Designing an antibody Fv against a Chryseobacterium membrane-binding protein

A loop glutamate stood out on the target, a membrane-binding protein from Chryseobacterium. The starting antibody engaged both its backbone and its side chain, using heavy CDR1 and CDR2. All structures and binding effects described here were computed, not measured.

Target sequence: MALKIKESELTCNRLDGGGVPIYYHNGSLFTGLVLRYYDTGELFCEEEYKEGYQEGWFRSYHKNGKKYTEYKAHNNVEYDGTYKKWDENGNLMASF

Starting Fv, numbered sequentially along each chain: VH: QVQLQESGPGLVKPSQTLSLTCSFSGFSLSSSRMQVGWIRQPSGKGLEWLAYINRKTEKSYNPSLKSRLTISKDTSKNQVSLKITSVTAADTAVYFCARTYDGAITYWGQGTLVTVSS VL: DIQMTQSTSSLSASVGDRVTITCRASQRVDKELAWYQQKPGKAVKLLIYYASNLLSGVPSRFSGSGSGTDYTLTISSLQQEDFATYFCQQDYDDQITFGQGTKLEIK

Predicted complex (target, then binder):
Amino acid sequence: MALKIKESELTCNRLDGGGVPIYYHNGSLFTGLVLRYYDTGELFCEEEYKEGYQEGWFRSYHKNGKKYTEYKAHNNVEYDGTYKKWDENGNLMASF
Amino acid sequence: QVQLQESGPGLVKPSQTLSLTCSFSGFSLSSSRMQVGWIRQPSGKGLEWLAYINRKTEKSYNPSLKSRLTISKDTSKNQVSLKITSVTAADTAVYFCARTYDGAITYWGQGTLVTVSS
Amino acid sequence: DIQMTQSTSSLSASVGDRVTITCRASQRVDKELAWYQQKPGKAVKLLIYYASNLLSGVPSRFSGSGSGTDYTLTISSLQQEDFATYFCQQDYDDQITFGQGTKLEIK
């Protein structure tokens, strides 16, 4: 079971070479799943982290719970060929 | 260190095409959540977004200006360029290169003034 | 598109004052809102993202709050270097719009 945490409970002590936040939790580099929510309470996104860096899937959702975007990353860098985007009705809009 | 440097003509005559180039360093377009593009500010006025482009070449344009705007990138040179056709005095502004992450503008260039005058 | 309104275009204050700058969206932006500081001759700086998240390196006297359509930037104890123009910005609907700015001037 991966550790799940809200972004507001993390600290960004530095940026990587591309200006992307590197996350810490309780003074240590974070490994687990970061969650963010719409202000109305619905899940907005889930992002996998390893040692403070994006590692694994990023997935976001429309307010209705349907997929919005996804891609896979290694060390904060997106893999080519993994990006997809959907509209609110579930239709694929982009795939790269 | 992240740096964004605008390059532009300074002065452009009405009806001509305005061309801008942003050279950036200290980062690359590492994910689809990161964009580089252009914002302008007429003297004493507010900021107006123009266009952004990401690593996948997805382009976003201000719809009120879309018919006159073309954004492009050259990843081998770390450059993003903007063209604005059929310029008028209303296009006189300071033009900023900007980098976004998740929609927030994390870095801004110093800006370059472009004046449209006869 | 979503219009961002900063109802106060200019605000006078003294060093040490608590200052609040407001921003209203024409429709909900669900905390997809950022605050920027602009000084003449300087690059524009990001202060706050996602309505309330303070960017690393920004002094803790700055804070952001709000939800839905109504957002505020607060400076708890104004310093000499804080006199600048402040802009809000939304990116909720894949378009980006800015408030017209609030110029914070020395009284």
């Amino acid at each position: 079971m991966a550790l799940k945490i809200k972004e507001s409970e993390l600290t960004c002590n530095r940026l990587d070479g591309g200006g992307v936040p590197i996350y810490y939790h309780n003074g240590s580099l974070f490994t687990g799943l970061v969650l963010r929510y719409y202000d109305t309470g619905e899940l907005f996104c889930e992002e996998e982290y390893k040692e403070g860096y994006q590692e694994g899937w990023f997935r976001s959702y429309h307010k209705n719970g349907k997929k919005y975007t996804e891609y896979k990353a290694h060390n904060n860098v997106e893999y080519d060929g993994t990006y997809k985007k959907w509209d609110e009705n579930g239709n694929l809009m982009a795939s790269f | 260190q992240v740096q964004l440097q605008e390059s532009g003509p300074g002065l452009v005559k009405p009806s001509q095409t305005l061309s801008l180039t942003c050279s950036f360093s200290g980062f690359s377009l590492s994910s689809s959540r990161m964009q580089v593009g252009w914002i302008r500010q007429p003297s004493g006025k507010g900021l107006e977004w123009l266009a952004y482009i990401n690593r996948k070449t997805e382009k976003s344009y201000n719809p009120s200006l879309k018919s006159r705007l073309t954004i492009s990138k050259d990843t081998s040179k770390n450059q993003v360029s903007l063209k604005i056709t059929s310029v008028t005095a209303a296009d006189t502004a300071v033009y900023f290169c900007a980098r976004t992450y998740d929609g927030a503008i994390t870095y801004w260039g110093q800006g370059t003034l472009v004046t449209v005058s006869s | 598109d979503i219009q961002m309104t900063q109802s106060t275009s200019s605000l006078s204050a003294s060093v040490g004052d608590r200052v609040t700058i407001t921003c209203r969206a024409s429709q909900r932006v669900d905390k997809e809102l950022a605050w920027y500081q602009q000084k003449p001759g300087k690059a524009v700086k990001l202060l706050i993202y996602y309505a309330s998240n303070l960017l690393s390196g920004v002094p803790s006297r700055f804070s952001g709050s709000g939800s839905g359509t109504d957002y505020t930037l607060t400076i708890s104890s104004l310093q000499q270097e804080d006199f600048a123009t402040y802009f809000c910005q939304q990116d909720y609907d894949d378009q980006i719009t800015f408030g017209q700015g609030t110029k914070l001037e020395i009284k």

Trial 1 swapped heavy Ser32 to Arg and heavy Tyr107 to Thr. The serine had hydrogen-bonded to that glutamate, target Glu78, and rested against target Tyr83, while the heavy tyrosine grazed target Leu15 and Gly19. Relative to the parent, the best design so far, the pair was predicted to be very detrimental to binding. No reliable pose emerged, perhaps because arginine could not fit the serine's place.

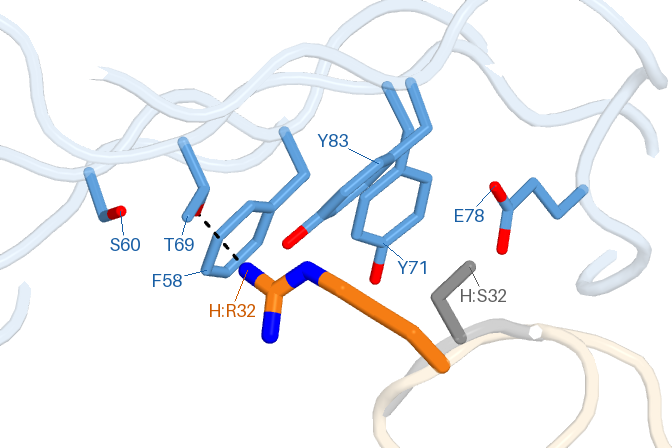
Heavy Ser32 to Arg near target Glu78 and Tyr83, with the old side chain gray, the new one orange and target residues blue. Throughout, dashed lines are the polar contacts of just the one model drawn; the text follows the consensus of the predictions, so the two can differ.

Trial 2 combined heavy Ser30 to Leu with heavy Ser32 to Arg. Heavy Ser30 had touched target Val77 and bonded backbone to backbone with target Glu78. With these swaps, binding would probably be compromised. The pose was uncertain, and crowding around the glutamate was again plausible.

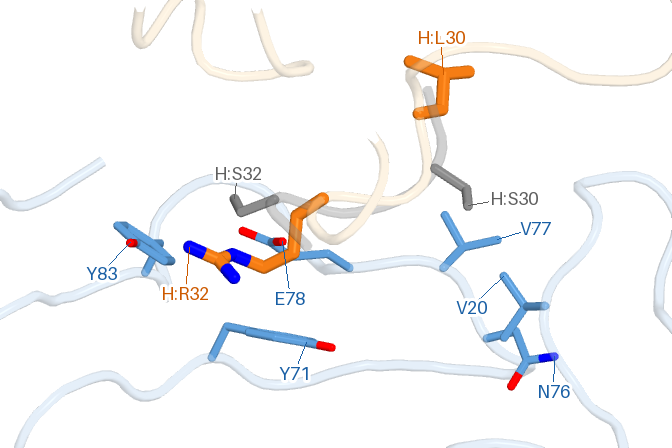
Heavy Ser30 to Leu and Ser32 to Arg, overlaid on the parent's pose near target Val77, Glu78 and Tyr83.

Trial 3 changed heavy Ser32 to Asn, beside target Glu78, and heavy Glu58 to Val, where the old side chain met target Phe96. The swaps were expected to lower affinity. The binder could not be placed reliably, so even a modest polar replacement may have failed to mimic serine.

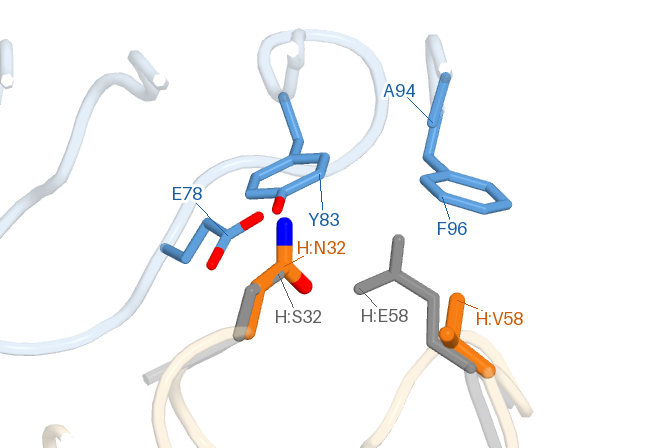
Heavy Ser32 to Asn and Glu58 to Val, overlaid on the parent's pose near target Glu78, Tyr83 and Phe96.

Trial 4 swapped heavy Arg33 to Asp and light Asp30 to Lys. The arginine, though close to target Arg36, had formed a salt bridge with target Glu47, lain against target Phe58 and hydrogen-bonded to target Tyr71. The aspartate had paired with target Lys63 beside target Asp39. In the model, these reversals seemed to strongly disfavor complex formation. No dependable pose resulted; each swap may have turned a salt bridge into a repulsion.

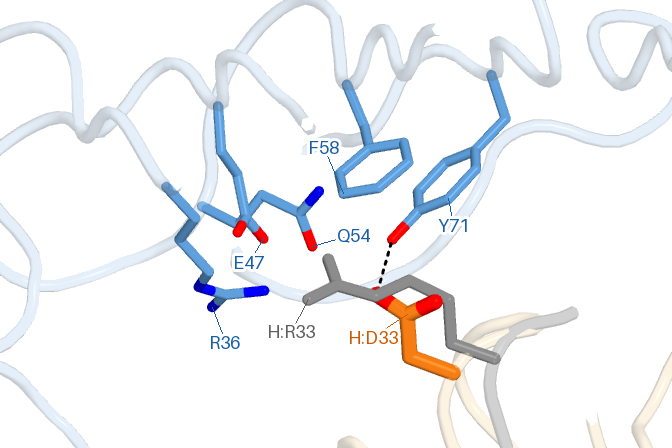
Heavy Arg33 to Asp among target Arg36, Glu47, Phe58 and Tyr71.

Trial 5 tried heavy Gly26 to Pro and heavy Ser32 to Lys. The glycine had brushed target Gly17 and Gly18, and the serine held target Glu78. Binding dropped, per the model. The pose was unresolved, and offering the glutamate a positive charge apparently did not suffice.

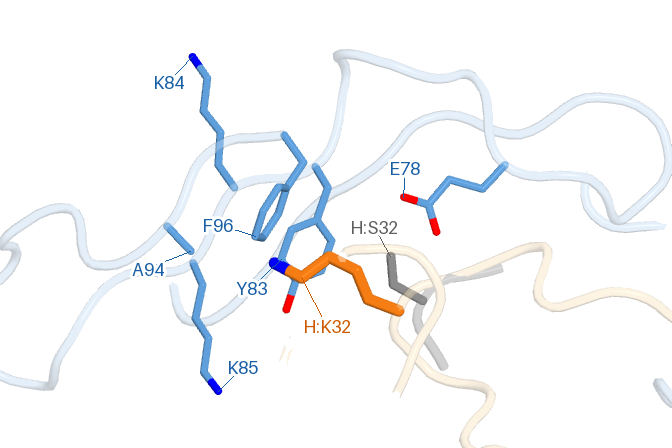
Heavy Ser32 to Lys, overlaid on the parent's pose near target Glu78 and Tyr83.

Trial 6 changed heavy Ala104 to Val and light Asp30 to Thr. The alanine, in CDR3, had no stable target contact, while the aspartate lay by target Asp39 and Lys63. The pair was predicted to make the binder far more potent at binding, and this design became the parent. Threonine still touched target Asp39 but gave up the salt bridge, and valine made no lasting contact. Elsewhere, heavy Arg55 gained a salt bridge to target Glu78 as heavy Lys56 lost one to target Asp80. Relief of repulsion between the aspartates was a likely reason, although valine could have helped indirectly.

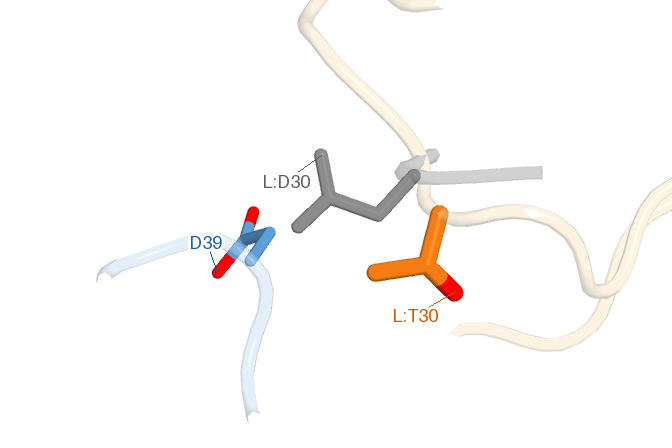
Light Asp30 to Thr beside target Asp39, with the old binder laid onto the new pose.

Trial 7 swapped heavy Asp102 to Ser and heavy Thr106 to Val, both in CDR3. The aspartate had paired with target Arg36, and the threonine touched target Leu15 and Gly19. The swaps were predicted to be detrimental to binding. Serine found no steady partner and valine kept only the glycine contact, suggesting a cost in both charge pairing and packing.

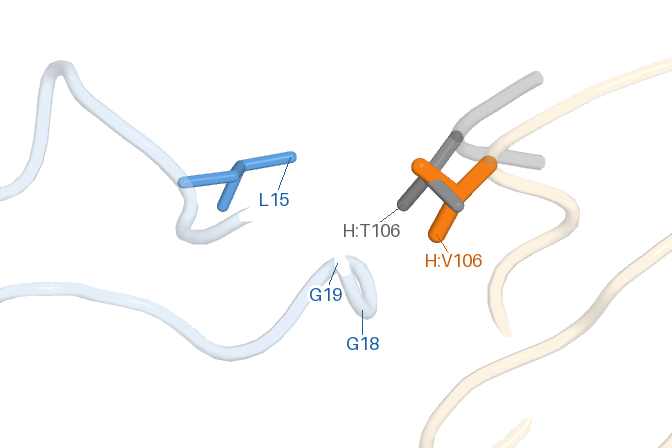
Heavy Thr106 to Val near target Leu15, Gly18 and Gly19.

Trial 8 changed heavy Arg55 to His and light Asn53 to Ile, each in its chain's CDR2. The arginine had bridged target Glu78 and Asp80, and the asparagine skimmed target Cys12. Modelled binding would probably be severely compromised. Isoleucine settled against the cysteine, but histidine scarcely reached target Glu78. Short and mostly uncharged, it presumably served this acidic loop poorly.

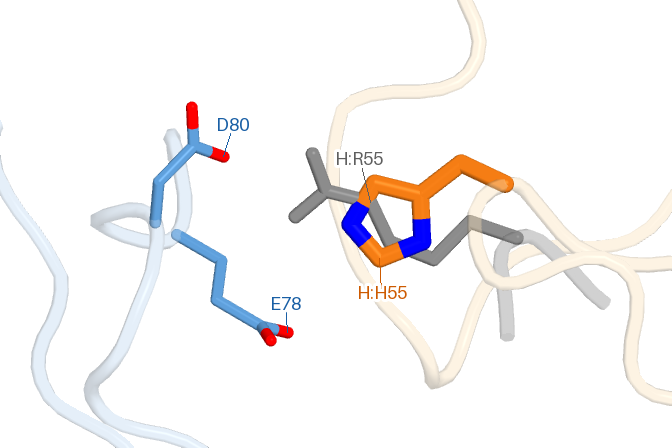
Heavy Arg55 to His beside target Glu78 and Asp80.

Trial 9 swapped heavy Asp102 to Gln and light Thr30 to Tyr, whose old side chains met target Arg36 and Asp39, respectively. Affinity was expected to fall sharply. Glutamine hydrogen-bonded to target Glu7, and tyrosine to the backbone of target Asp39. These bonds apparently could not repay losses that included the salt bridge to target Arg36.

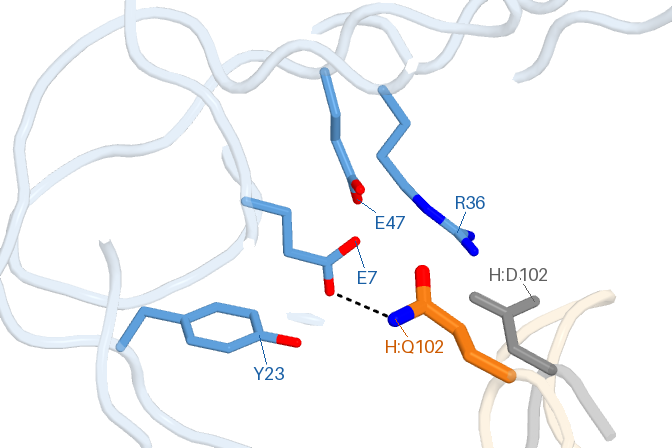
Heavy Asp102 to Gln near target Glu7 and Arg36.

Trial 10 changed heavy Arg33 to Asn and light Arg28 to Tyr. The heavy arginine had engaged target Glu47, Phe58 and Tyr71, while the light one only grazed target Asp39 in this parent. The pair seemed, by computation, to greatly disfavor complex formation. The new tyrosine leaned on target Asp39, but asparagine held only target Tyr71, probably lacking the reach and charge for the rest.

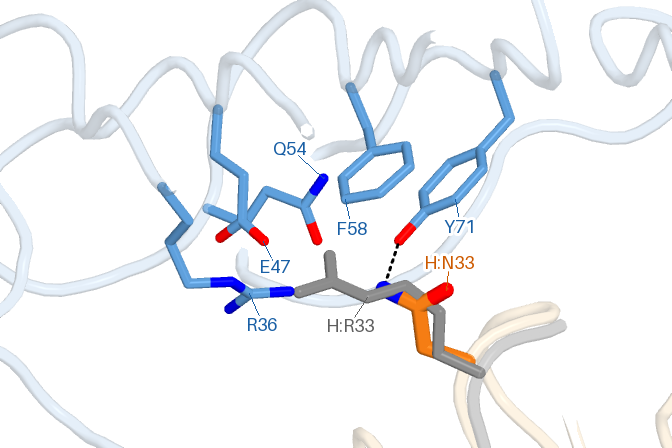
Heavy Arg33 to Asn among target Glu47, Phe58 and Tyr71.

Trial 11 tried heavy Ser32 to Arg and light Glu32 to Trp. The serine had bonded to target Glu78, and the light glutamate had paired with target Arg36. Binding dropped steeply, per the model. No trustworthy pose remained; added bulk and a removed salt bridge were both possible causes.

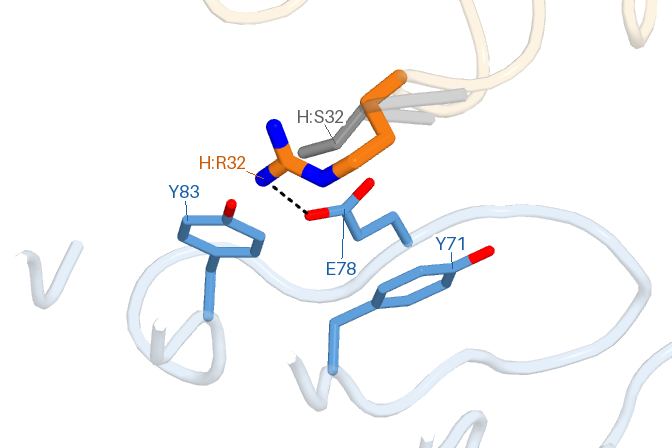
Heavy Ser32 to Arg near target Tyr71, Glu78 and Tyr83.

Trial 12 swapped heavy Arg99 to Leu and light Thr30 to Tyr. The arginine had hydrogen-bonded to the backbone of target Gly17 and covered target Gly18, while the threonine touched target Asp39. The binder was predicted to become far less potent at binding. The pose shifted, leucine hardly reached target Gly18, and tyrosine had no stable partner. Glycine-rich loops expose backbone groups, which a leucine side chain cannot hydrogen-bond to, and that may have contributed.

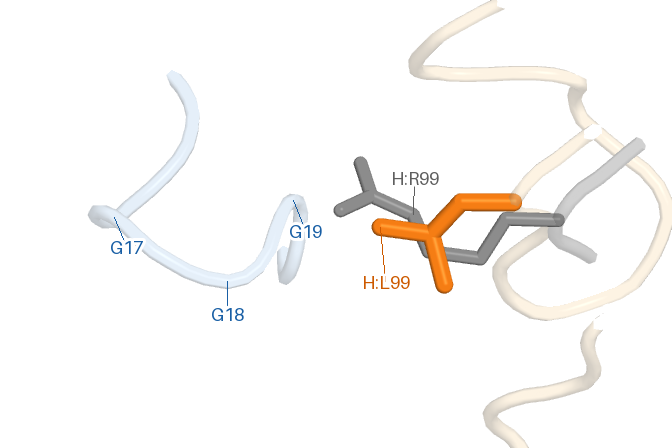
Heavy Arg99 to Leu beside target Gly17, Gly18 and Gly19.

Trial 13 changed heavy Ser30 to Val and heavy Glu58 to Arg. The serine had met target Val77 and Glu78, and in this parent the heavy glutamate paired with target Lys85. The swaps were predicted to be highly detrimental to binding. Valine preserved the serine's contacts, whereas arginine put a positive charge beside target Lys85, making repulsion the likelier explanation.

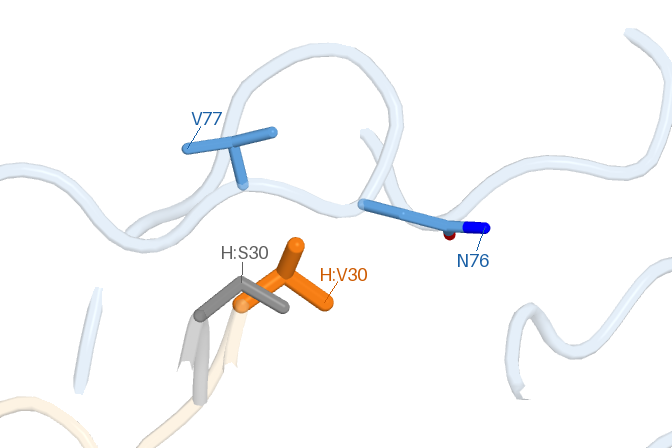
Heavy Ser30 to Val beside target Asn76 and Val77.

Trial 14 swapped heavy Arg55 to Lys and heavy Lys56 to Tyr. The arginine had bridged target Glu78 and Asp80, while the old lysine paired with target Glu78 and lay against target Tyr83 and Phe96. Modelled binding would probably be improved, and this design became the parent. The new lysine kept the salt bridge to target Asp80. Tyrosine hydrogen-bonded to target Glu78 and packed against both aromatic residues, and heavy Ser31 also gained a bond to that glutamate. A ring with a hydroxyl plausibly suited this aromatic and acidic patch, though neither swap was tested alone.

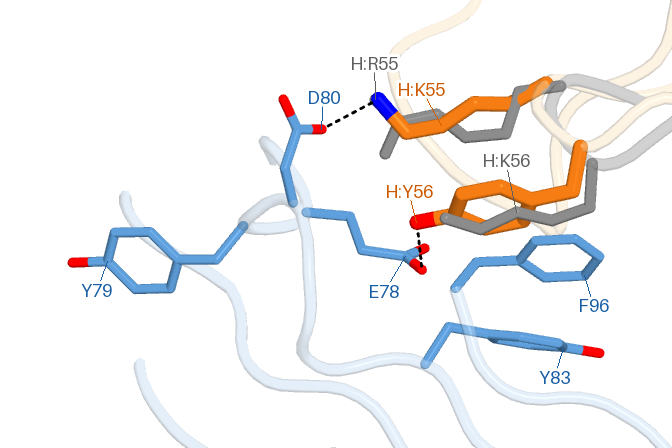
Heavy Arg55 to Lys and Lys56 to Tyr near target Glu78, Asp80, Tyr83 and Phe96.

Trial 15 changed heavy Ser32 to Asp and heavy Arg33 to Ser, replacing partners of target Glu78 and Glu47, respectively. The swaps were expected to lower affinity greatly. The pose was indeterminate, perhaps because a more negative loop now faced an acidic surface.

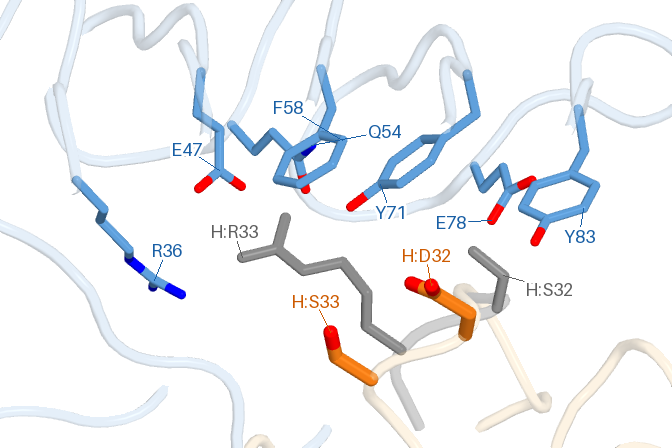
Heavy Ser32 to Asp and Arg33 to Ser near target Glu47, Tyr71 and Glu78.

Trial 16 changed the same glutamate partners, heavy Ser32 to Phe and heavy Arg33 to Ile. In the prediction, this seemed to heavily disfavor complex formation. No convincing pose formed, plausibly because neither hydrophobic side chain could replace the polar bonds.

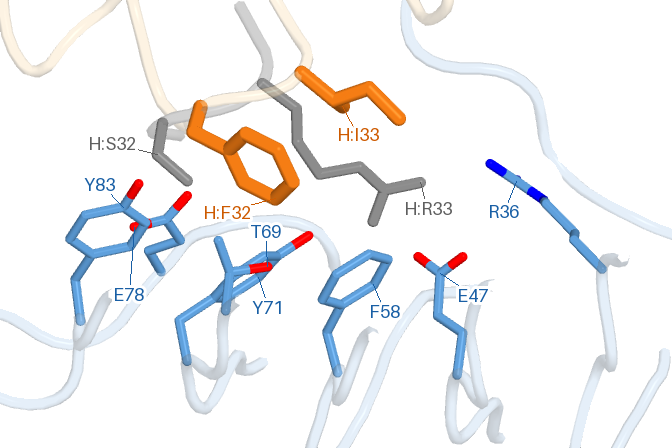
Heavy Ser32 to Phe and Arg33 to Ile near target Glu47, Phe58, Glu78 and Tyr83.

Trial 17 tried heavy Arg33 to His and heavy Arg99 to Glu. The former arginine had reached target Glu47 and its aromatic neighbors, the latter target Gly17 and Gly18. Binding fell sharply, per the model. The binder's placement was unclear, but losing both long, positive hydrogen-bond donors was a reasonable explanation.

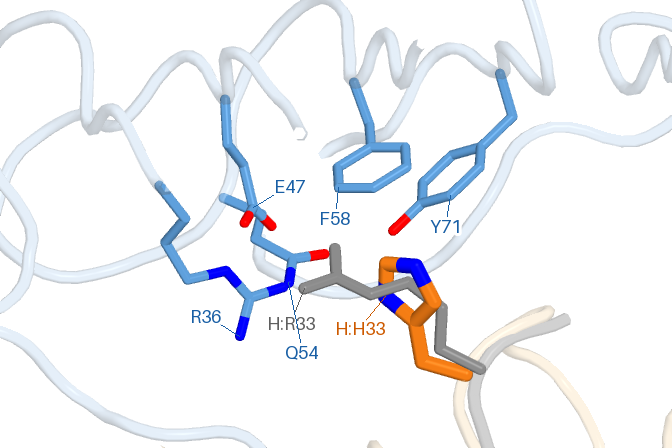
Heavy Arg33 to His, overlaid on the parent's pose near target Glu47, Phe58 and Tyr71.

The best design overall came from trial 14 and carried heavy Arg55 to Lys, heavy Lys56 to Tyr, heavy Ala104 to Val and light Asp30 to Thr. It was predicted to bind far better than the start, with a confidently modelled interface.

Final Fv: VH: QVQLQESGPGLVKPSQTLSLTCSFSGFSLSSSRMQVGWIRQPSGKGLEWLAYINKYTEKSYNPSLKSRLTISKDTSKNQVSLKITSVTAADTAVYFCARTYDGVITYWGQGTLVTVSS VL: DIQMTQSTSSLSASVGDRVTITCRASQRVTKELAWYQQKPGKAVKLLIYYASNLLSGVPSRFSGSGSGTDYTLTISSLQQEDFATYFCQQDYDDQITFGQGTKLEIK

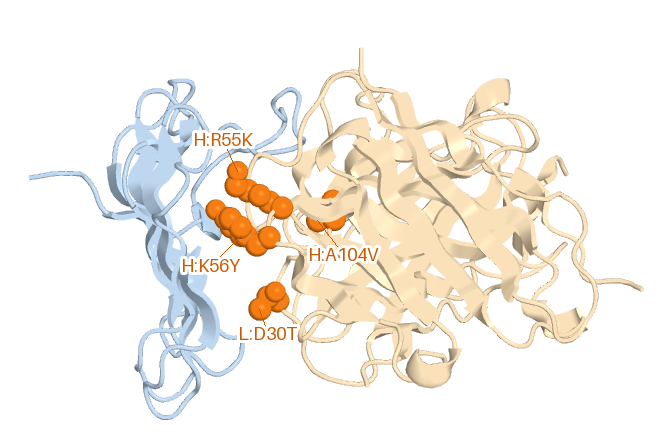
The whole final complex, with the target pale blue, the binder pale orange and side chains that differ from the start as orange spheres.

Because swaps came in pairs, the preference at each position remained an inference. In heavy CDR1, the predictions favored small, polar Ser32 against target Glu78, and long, positive heavy Arg33 reaching target Glu47, Phe58 and Tyr71. In heavy CDR2, they favored a positive residue at 55 for target Asp80, tyrosine at 56 for target Glu78, Tyr83 and Phe96, and an acid at 58 for target Lys85. They also favored keeping heavy Arg99 on the target's glycine loop, the acids heavy Asp102 and light Glu32 around target Arg36, and small, neutral light Thr30 beside target Asp39. They argued against enlarging heavy Ser32, replacing heavy Arg33, introducing like-charge neighbors, or trading away the salt bridges to target Arg36 for new contacts elsewhere.